Tuning a helical minibinder against a Pyrococcus DUF3783 protein

A tryptophan set in a loop is the most distinctive residue of this site on a DUF3783 domain-containing protein from Pyrococcus. Around it lie short strand segments and helices that mix hydrophobic side chains with glutamates and lysines. The binder is a 75-residue miniprotein that meets this surface mainly through its second and third helices.

Target sequence: MRILAIGFSDSEVEKLRELVGDVVCIPEYCKDLVVEEIIQRDSLEGRCDWHFQRFIIIHGASSEEIKKIIKTVKTAFNNVIFAVTTPISLTWRLEELLNELIREHQYFMAMKSFKLG

Starting binder: DEEELFEILIKKVEKVAKRRPKLKNYDIKDIAIYVASRVYWILYAFGDDFSLDEIEAIINALLTRLEEFDEEKNQ

Here is the predicted structure of the unmutated complex.
């Protein structure tokens, strides 16, 4: 299991690690790398606060583990986009995945707005 | 029950995706995993109740976006 974090400050990453364990802080230079390649790297150096949007990307976790991670992270942070890796998305560049996640989030938020409105 | 919802989503996505000629080059199961996973974890994270019609709209939007994404990569 790997938990990837983007959009969190250094102190926020420390808090994430207290809450959910080993979290990989994804530096900006990874945005051009394929997601599967990023996951397989032994270590990454750098800060993950380079994005305005918070993301948590979960790889190789059971349904129970995923639920616990989402529930626990939400106790401390708002405006987090959660994603689970899949065979298709593993083949994308990180930047491509993040852009798709933002598009989905905006569509979903727009749909909720029409429901209310 | 939540595992049952995921399996229902998988089957629903497979049925819709089979009718989309732009996606024929993908493995249908991989499409279903991608779309169903996005729907399921969106619903779980938001904690909102969505109607079947709303879920079907999200599924279709995600499939259409996947078609557009694939076309963009092939240009």
């Amino acid at each position: 299991m790997r938990i990837l974090a983007i959009g969190f400050s250094d102190s926020e990453v420390e808090k994430l690690r207290e809450l959910v364990g080993d979290v990989v802080c994804i530096p900006e230079y990874c945005k051009d790398l394929v997601v599967e390649e990023i996951i397989q790297r032994d270590s990454l150096e750098g800060r993950c606060d380079w994005h305005f949007q918070r993301f948590i990307i979960i790889h190789g976790a059971s349904s129970e583990e995923i639920k616990k991670i989402i529930k626990t992270v939400k106790t401390a942070f708002n405006n987090v986009i959660f994603a689970v890796t899949t065979p298709i998305s593993l083949t994308w560049r990180l930047e491509e995945l993040l852009n798709e996640l933002i598009r989905e989030h905006q569509y979903f938020m727009a749909m909720k707005s029409f429901k209310l409105g | 029950d939540e595992e049952e919802l995921f399996e229902i989503l998988i089957k629903k996505v497979e049925k819709v995706a089979k009718r989309r000629p732009k996606l024929k080059n993908y493995d249908i199961k991989d499409i279903a995993i991608y779309v169903a996973s996005r729907v399921y974890w969106i619903l779980y994270a938001f904690g909102d109740d969505f109607s079947l019609d709303e879920i079907e709209a999200i599924i279709n939007a995600l499939l259409t976006r996947l078609e557009e994404f694939d076309e963009e990569k092939n240009q």

All structures and outcomes here are computed, and none has been checked by experiment. Each candidate is compared with the reference, meaning the best design so far. Substitutions are always in the binder.

1. Relative to the reference, Asp48→Ser + Asp49→Asn gives an equivalent predicted binder. Both positions lie in the loop between helices 2 and 3. Ser48 gives up the salt bridge that aspartate makes with target Lys112, while Asn49 keeps the hydrogen bond to target Lys115, which uses the binder's backbone. Elsewhere, binder Tyr34 gains a hydrogen bond to target Glu104. Water competes for exposed charges, which may explain why the bridge is not missed. The starting design remains the reference.

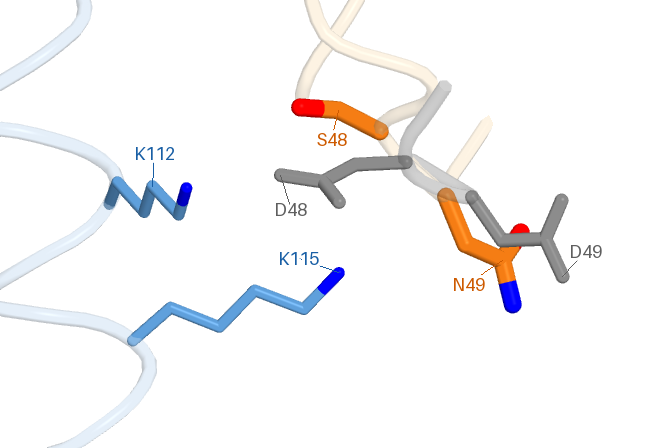
Asp48→Ser and Asp49→Asn beside target Lys112 and Lys115, with old side chains in gray, new ones in orange and target residues in blue. Each close-up shows one of several predicted models, with close polar atoms joined by dashes; the text goes by what most predictions agree on, which may be fewer bonds.

2. Here Ile33→Glu + Arg65→Glu is examined. Predicted binding is greatly diminished. In helix 2, Ile33 rests on target Thr86, and its replacement touches both Thr86 and Pro87. In helix 3, Arg65 pairs with target Glu100 while sitting near the like charge of Arg103; glutamate reverses this, pairing with Arg103 but facing Glu100. Since that roughly trades one charge pair for another, the cost may lie in pressing a carboxylate against the target loop at position 33, although the two effects cannot be separated. Neither is kept.

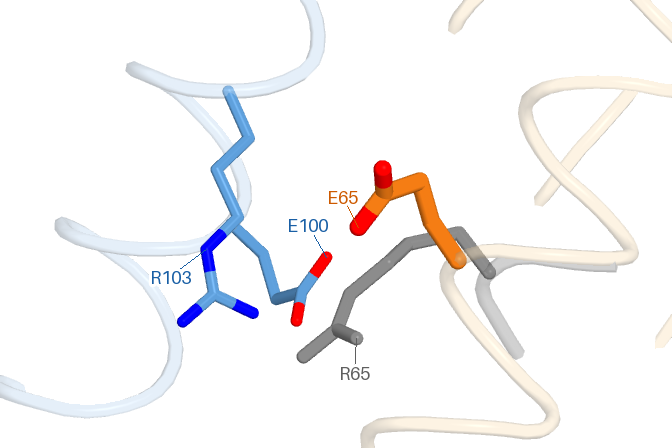
Arg65→Glu with target Glu100 and Arg103.

3. Due to Tyr34→Arg + Ile42→Arg, the modelled interaction is severely undermined. In the reference, these helix 2 residues cover hydrophobic surface: Tyr34 lies against target Ile88 and Trp92, and Ile42 against Phe108. The candidate has no reliable predicted placement, so its contacts cannot be read. Charged groups are costly to bury against such partners, and either arginine could be responsible. Both are discarded.

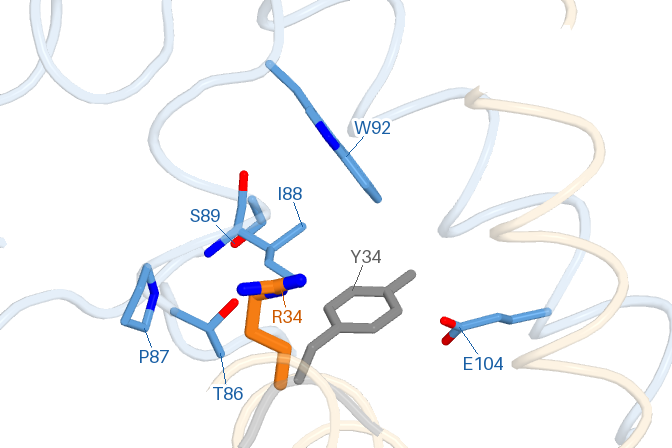
Tyr34→Arg, laid onto the reference pose, with target Thr86, Pro87, Ile88, Ser89, Trp92 and Glu104.

4. For Glu54→Asp + Lys73→Arg, the model expects binding to hold. These substitutions, at opposite ends of helix 3, both preserve charge. Asp54 retains the salt bridge to target Lys115, though its shorter side chain now rests on Met111, and Arg73 retains the bridge to Glu96. These peripheral pairs seem tolerant of changes in side-chain shape. With no gain, the reference stands.

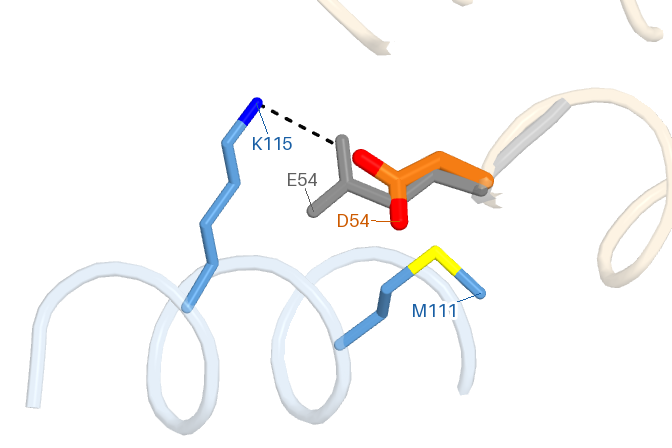
Glu54→Asp with target Met111 and Lys115.

5. Tyr34→Glu + Phe50→Leu leaves predicted binding about level with the reference. Glu34 loses the tyrosine's contact with target Trp92, but still touches Ile88 and forms a hydrogen bond to Thr86. In the binder loop, Phe50 lies against target Phe108 and Lys112, whereas leucine only grazes Phe108 and Lys115. The new hydrogen bond may offset some lost packing. Position 34 can evidently accept a charge in this combination, which shifts suspicion in candidate 3 toward Arg42 without proving the case. The reference is unchanged.

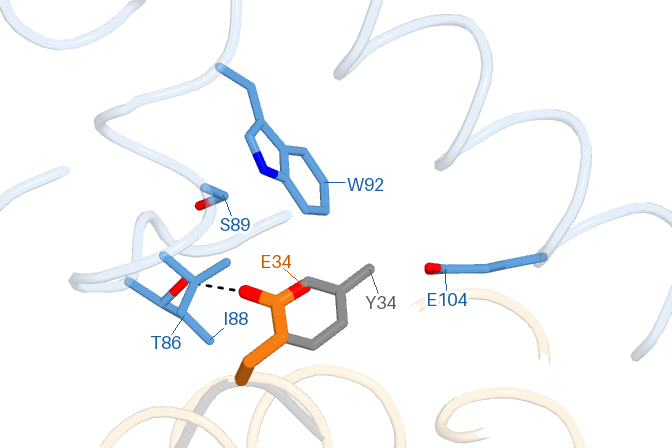
Tyr34→Glu with target Thr86, Ile88, Ser89, Trp92 and Glu104.

6. Here Phe69→Glu is examined. Expected binding falls sharply, and the model no longer settles on a trustworthy complex. Phe69, late in helix 3, lies against target Trp92 and the side chains of Glu96 and Glu100. Glutamate probably fails on two grounds: it removes the aromatic cover from the tryptophan and brings negative charge to an already acidic patch. Because this is a single substitution, the loss can be assigned to position 69, and phenylalanine stays.

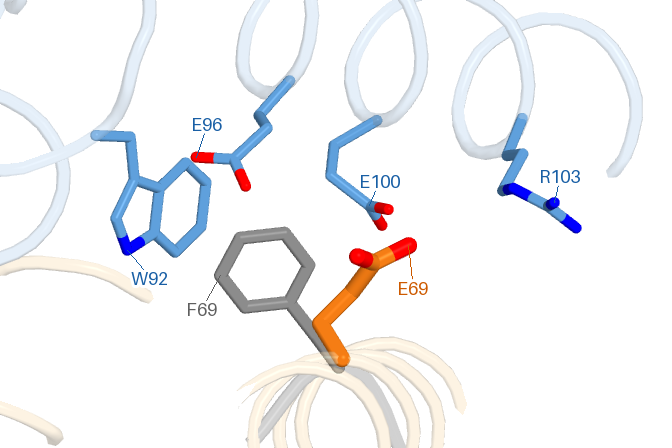
Phe69→Glu, laid onto the reference pose, with target Trp92, Glu96, Glu100 and Arg103.

7. With Asp48→Ser alone, the predicted interaction is undisturbed. The loop's salt bridge to target Lys112 gives way to a glancing contact, while small adjustments elsewhere include binder Tyr44 reaching target Lys71. This isolates half of candidate 1 and supports the view that the bridge contributes little overall. The serine is not adopted.

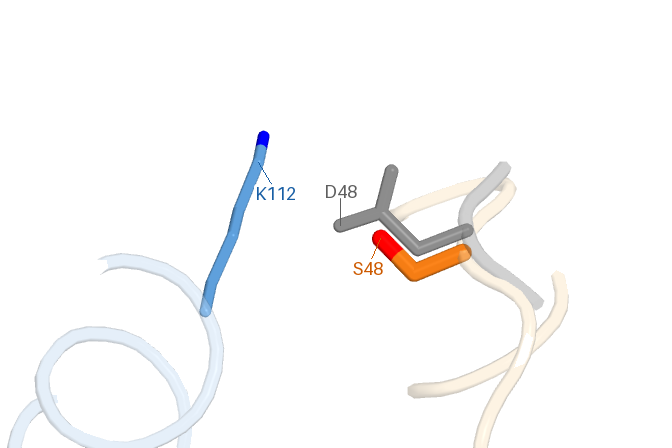
Asp48→Ser with target Lys112.

8. For Arg38→Tyr, the model expects binding to fall steeply. Arg38 reaches from the middle of helix 2 to hydrogen-bond with the backbone of target Phe82, touch Ala83 and Leu101, and form a salt bridge with Glu104. With tyrosine, no dependable binding arrangement emerges. A broad, rigid ring may not fit a space that a flexible arginine can thread, so the result need not mean that the charge is essential. Arginine is retained.

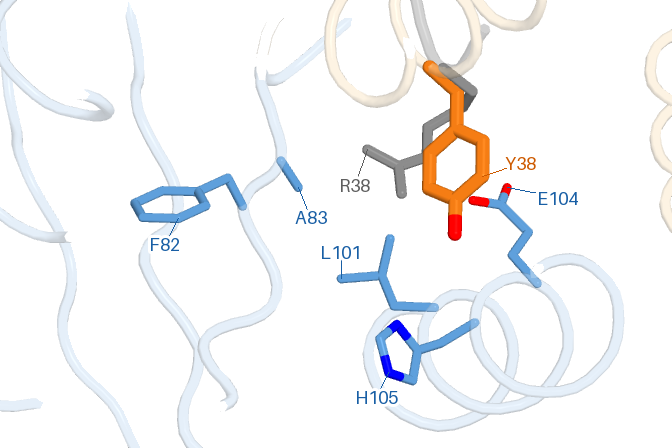
Arg38→Tyr, laid onto the reference pose, with target Phe82, Ala83, Leu101, Glu104 and His105.

9. Relative to the reference, Arg65→Met makes an equivalent predicted binder. Methionine forfeits the salt bridge to target Glu100, but also removes the positive charge near Arg103 and lies along Arg103, Glu104 and Tyr107. These effects plausibly cancel, suggesting that a long, helix-friendly side chain can serve here without a charge. The reference does not change.

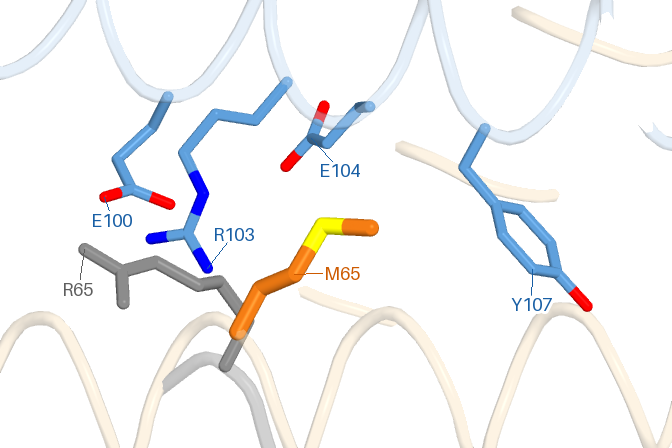
Arg65→Met with target Glu100, Arg103, Glu104 and Tyr107.

10. Here Tyr26→Phe + Arg65→Pro is examined. Modelled binding is strongly diminished. Phe26, in the loop before helix 2, keeps the tyrosine's contact with target Ile88. Pro65 still touches Glu100 and Arg103 but makes no salt bridge, and binder Tyr34 and Phe69 lose contact with target Ile88 and Glu100, respectively. Since methionine manages without that bridge, the likelier cause is proline distorting helix 3, though Phe26 is not tested alone. Both are dropped.

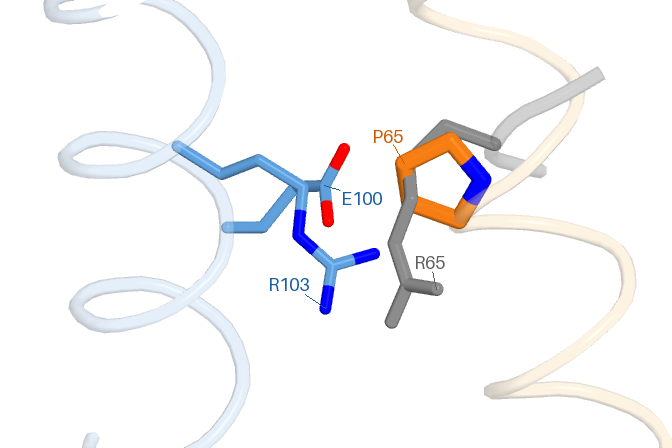
Arg65→Pro with target Glu100 and Arg103.

11. Due to Ile33→Val + Arg65→Val, the predicted interaction is undermined. Val33 still meets target Thr86. Val65 trades the Glu100 bridge for the same partners as methionine: Arg103, Glu104 and Tyr107. Binder Glu68 and Glu72 even gain polar contacts with target Tyr107 and Arg103, so the contacts do not explain the decline. Valine is shorter than either original residue and less comfortable in a helix, which could matter at either position. The reference stands.

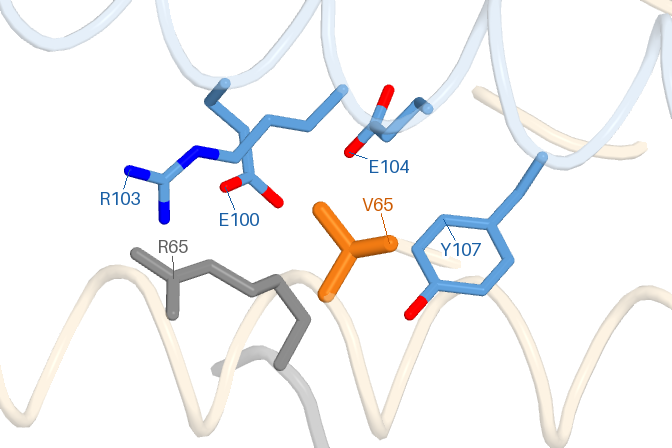
Arg65→Val with target Glu100, Arg103, Glu104 and Tyr107.

12. For Phe46→Val, the model expects binding to hold. At the end of helix 2, the phenylalanine ring touches target His105, Phe108, Met109 and Lys112, whereas valine merely brushes Lys74 and Lys112. The contacts offer no clear reason why so much packing is dispensable, a reminder that a well-connected residue need not be a critical one. Valine is not carried forward.

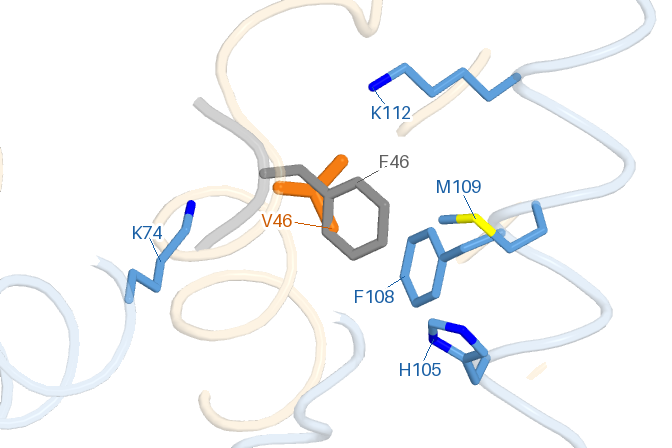
Phe46→Val with target Lys74, His105, Phe108, Met109 and Lys112.

13. Compared with the reference, Ser37→Thr + Ala45→Val makes a better predicted binder. Both substitutions enlarge small residues on helix 2. Serine hardly reaches target Val84 and Thr86, but threonine, with its extra methyl group, sits against both. Val45 keeps the backbone hydrogen bond to target Lys74 and adds hydrophobic contact with Ile70 and Phe82. The pair appears to fill gaps without sacrificing polar interactions, although neither can be credited alone. This candidate becomes the reference.

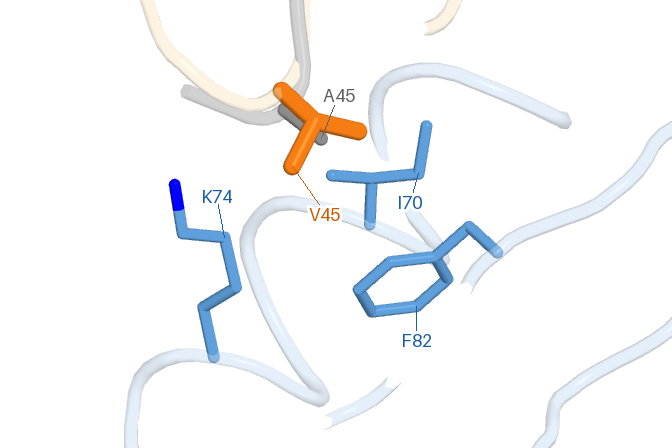
Ala45→Val with target Ile70, Lys74 and Phe82.

14. Here Arg38→Ala + Trp41→Val is examined. Predicted binding is essentially unaffected. Ala38 loses the hydrogen bond to target Phe82 and the salt bridge to Glu104. One turn along helix 2, Trp41 spans target Ser63, Ile66, Lys67, Ile70 and Val84, while valine reaches only Phe82 and Val84. Binder Tyr44 gains a hydrogen bond to the backbone of target Lys67, and binder Asp49 a bridge to Lys112, but these hardly account for such tolerance. The result does fit the idea that Tyr38 suffers from its bulk. The reference remains candidate 13.

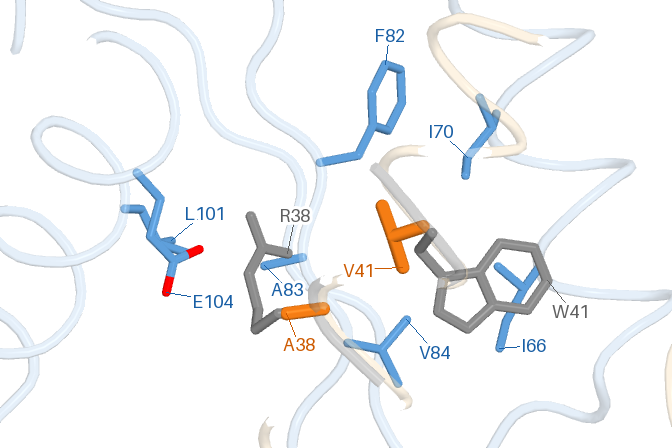
Arg38→Ala and Trp41→Val with target Ile66, Ile70, Phe82, Ala83, Val84, Leu101 and Glu104.

15. Due to Ala61→Trp, the modelled interaction is reinforced. From the middle of helix 3, alanine touches only target Tyr107. Tryptophan keeps that contact and extends over Arg103 and Glu104, with no changes in contacts elsewhere. Its flat ring is well suited to an aromatic neighbor and to the hydrocarbon stems of charged side chains, so added coverage is the likely source of the gain. Trp61 joins Thr37 and Val45 in the new reference.

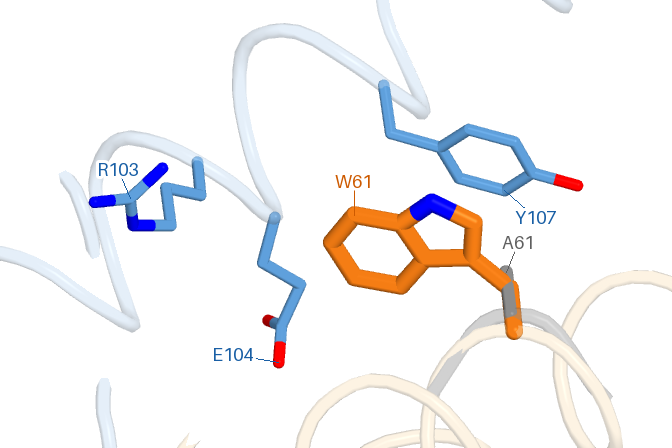
Ala61→Trp with target Arg103, Glu104 and Tyr107.

16. For Lys12→Phe + Asp30→Leu, the model expects binding to drop markedly. Position 12, in helix 1, has no stable target contact with either side chain. Near the start of helix 2, Asp30 touches target Ile88, but leucine meets Pro87 instead, and the whole binder shifts. Binder Phe6 and Glu7 gain contacts around target Ser63, while binder Glu2, Ile33 and Tyr34 lose their hold on target Lys67, Thr86 and Ile88, respectively. Leucine may disturb the fit to the target loop, or phenylalanine may alter the binder's own packing. Neither is kept.

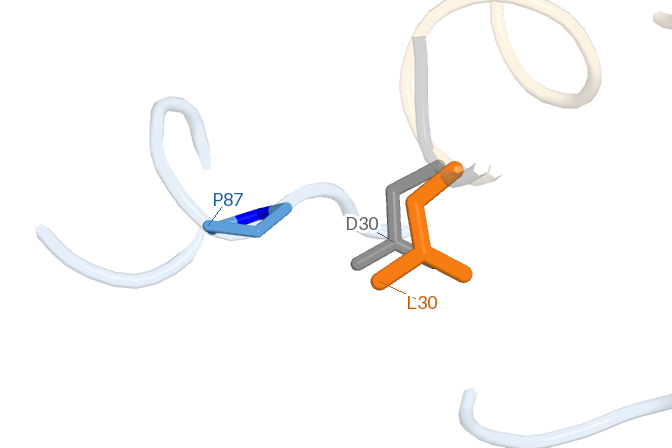
Asp30→Leu with target Pro87, the old binder laid onto the new pose.

The best design overall is candidate 15, which carries Ser37→Thr + Ala45→Val + Ala61→Trp. It is predicted to bind better than the starting design, with a confidently modelled interface.

Final binder: DEEELFEILIKKVEKVAKRRPKLKNYDIKDIAIYVATRVYWILYVFGDDFSLDEIEAIINWLLTRLEEFDEEKNQ

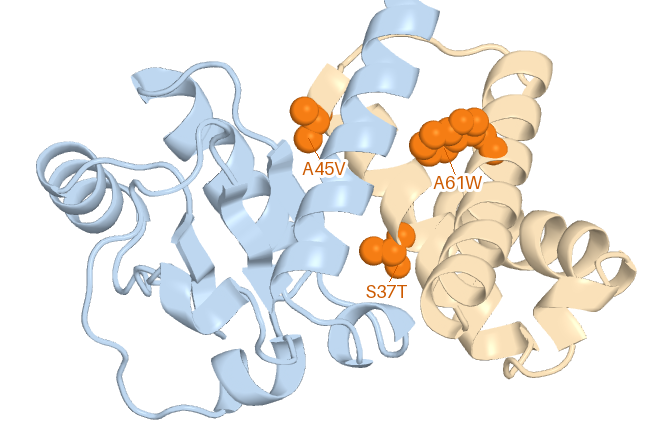
The final complex, with the target in pale blue, the binder in pale orange and side chains that differ from the start as orange spheres.

The predictions favor fuller packing where the binder starts with small side chains. On helix 2, that means threonine at 37 against target Val84 and Thr86, together with valine at 45 against Ile70 and Phe82. On helix 3, it means a large aromatic at 61 over target Arg103, Glu104 and Tyr107. They also favor keeping Phe69 on target Trp92 and, on less direct evidence, hydrophobic isoleucines at 33 and 42. Position 65 suits a long side chain such as arginine or methionine. The loop salt bridge at 48 and the ring at 46 appear optional, and Arg38 and Trp41 can shrink together in the presence of Thr37 and Val45.

The clearest things to avoid are glutamate at 69 and tyrosine at 38. Paired substitutions also caution against charge at 33 or 42, proline or valine at 65, and hydrophobic replacements at 12 and 30 together.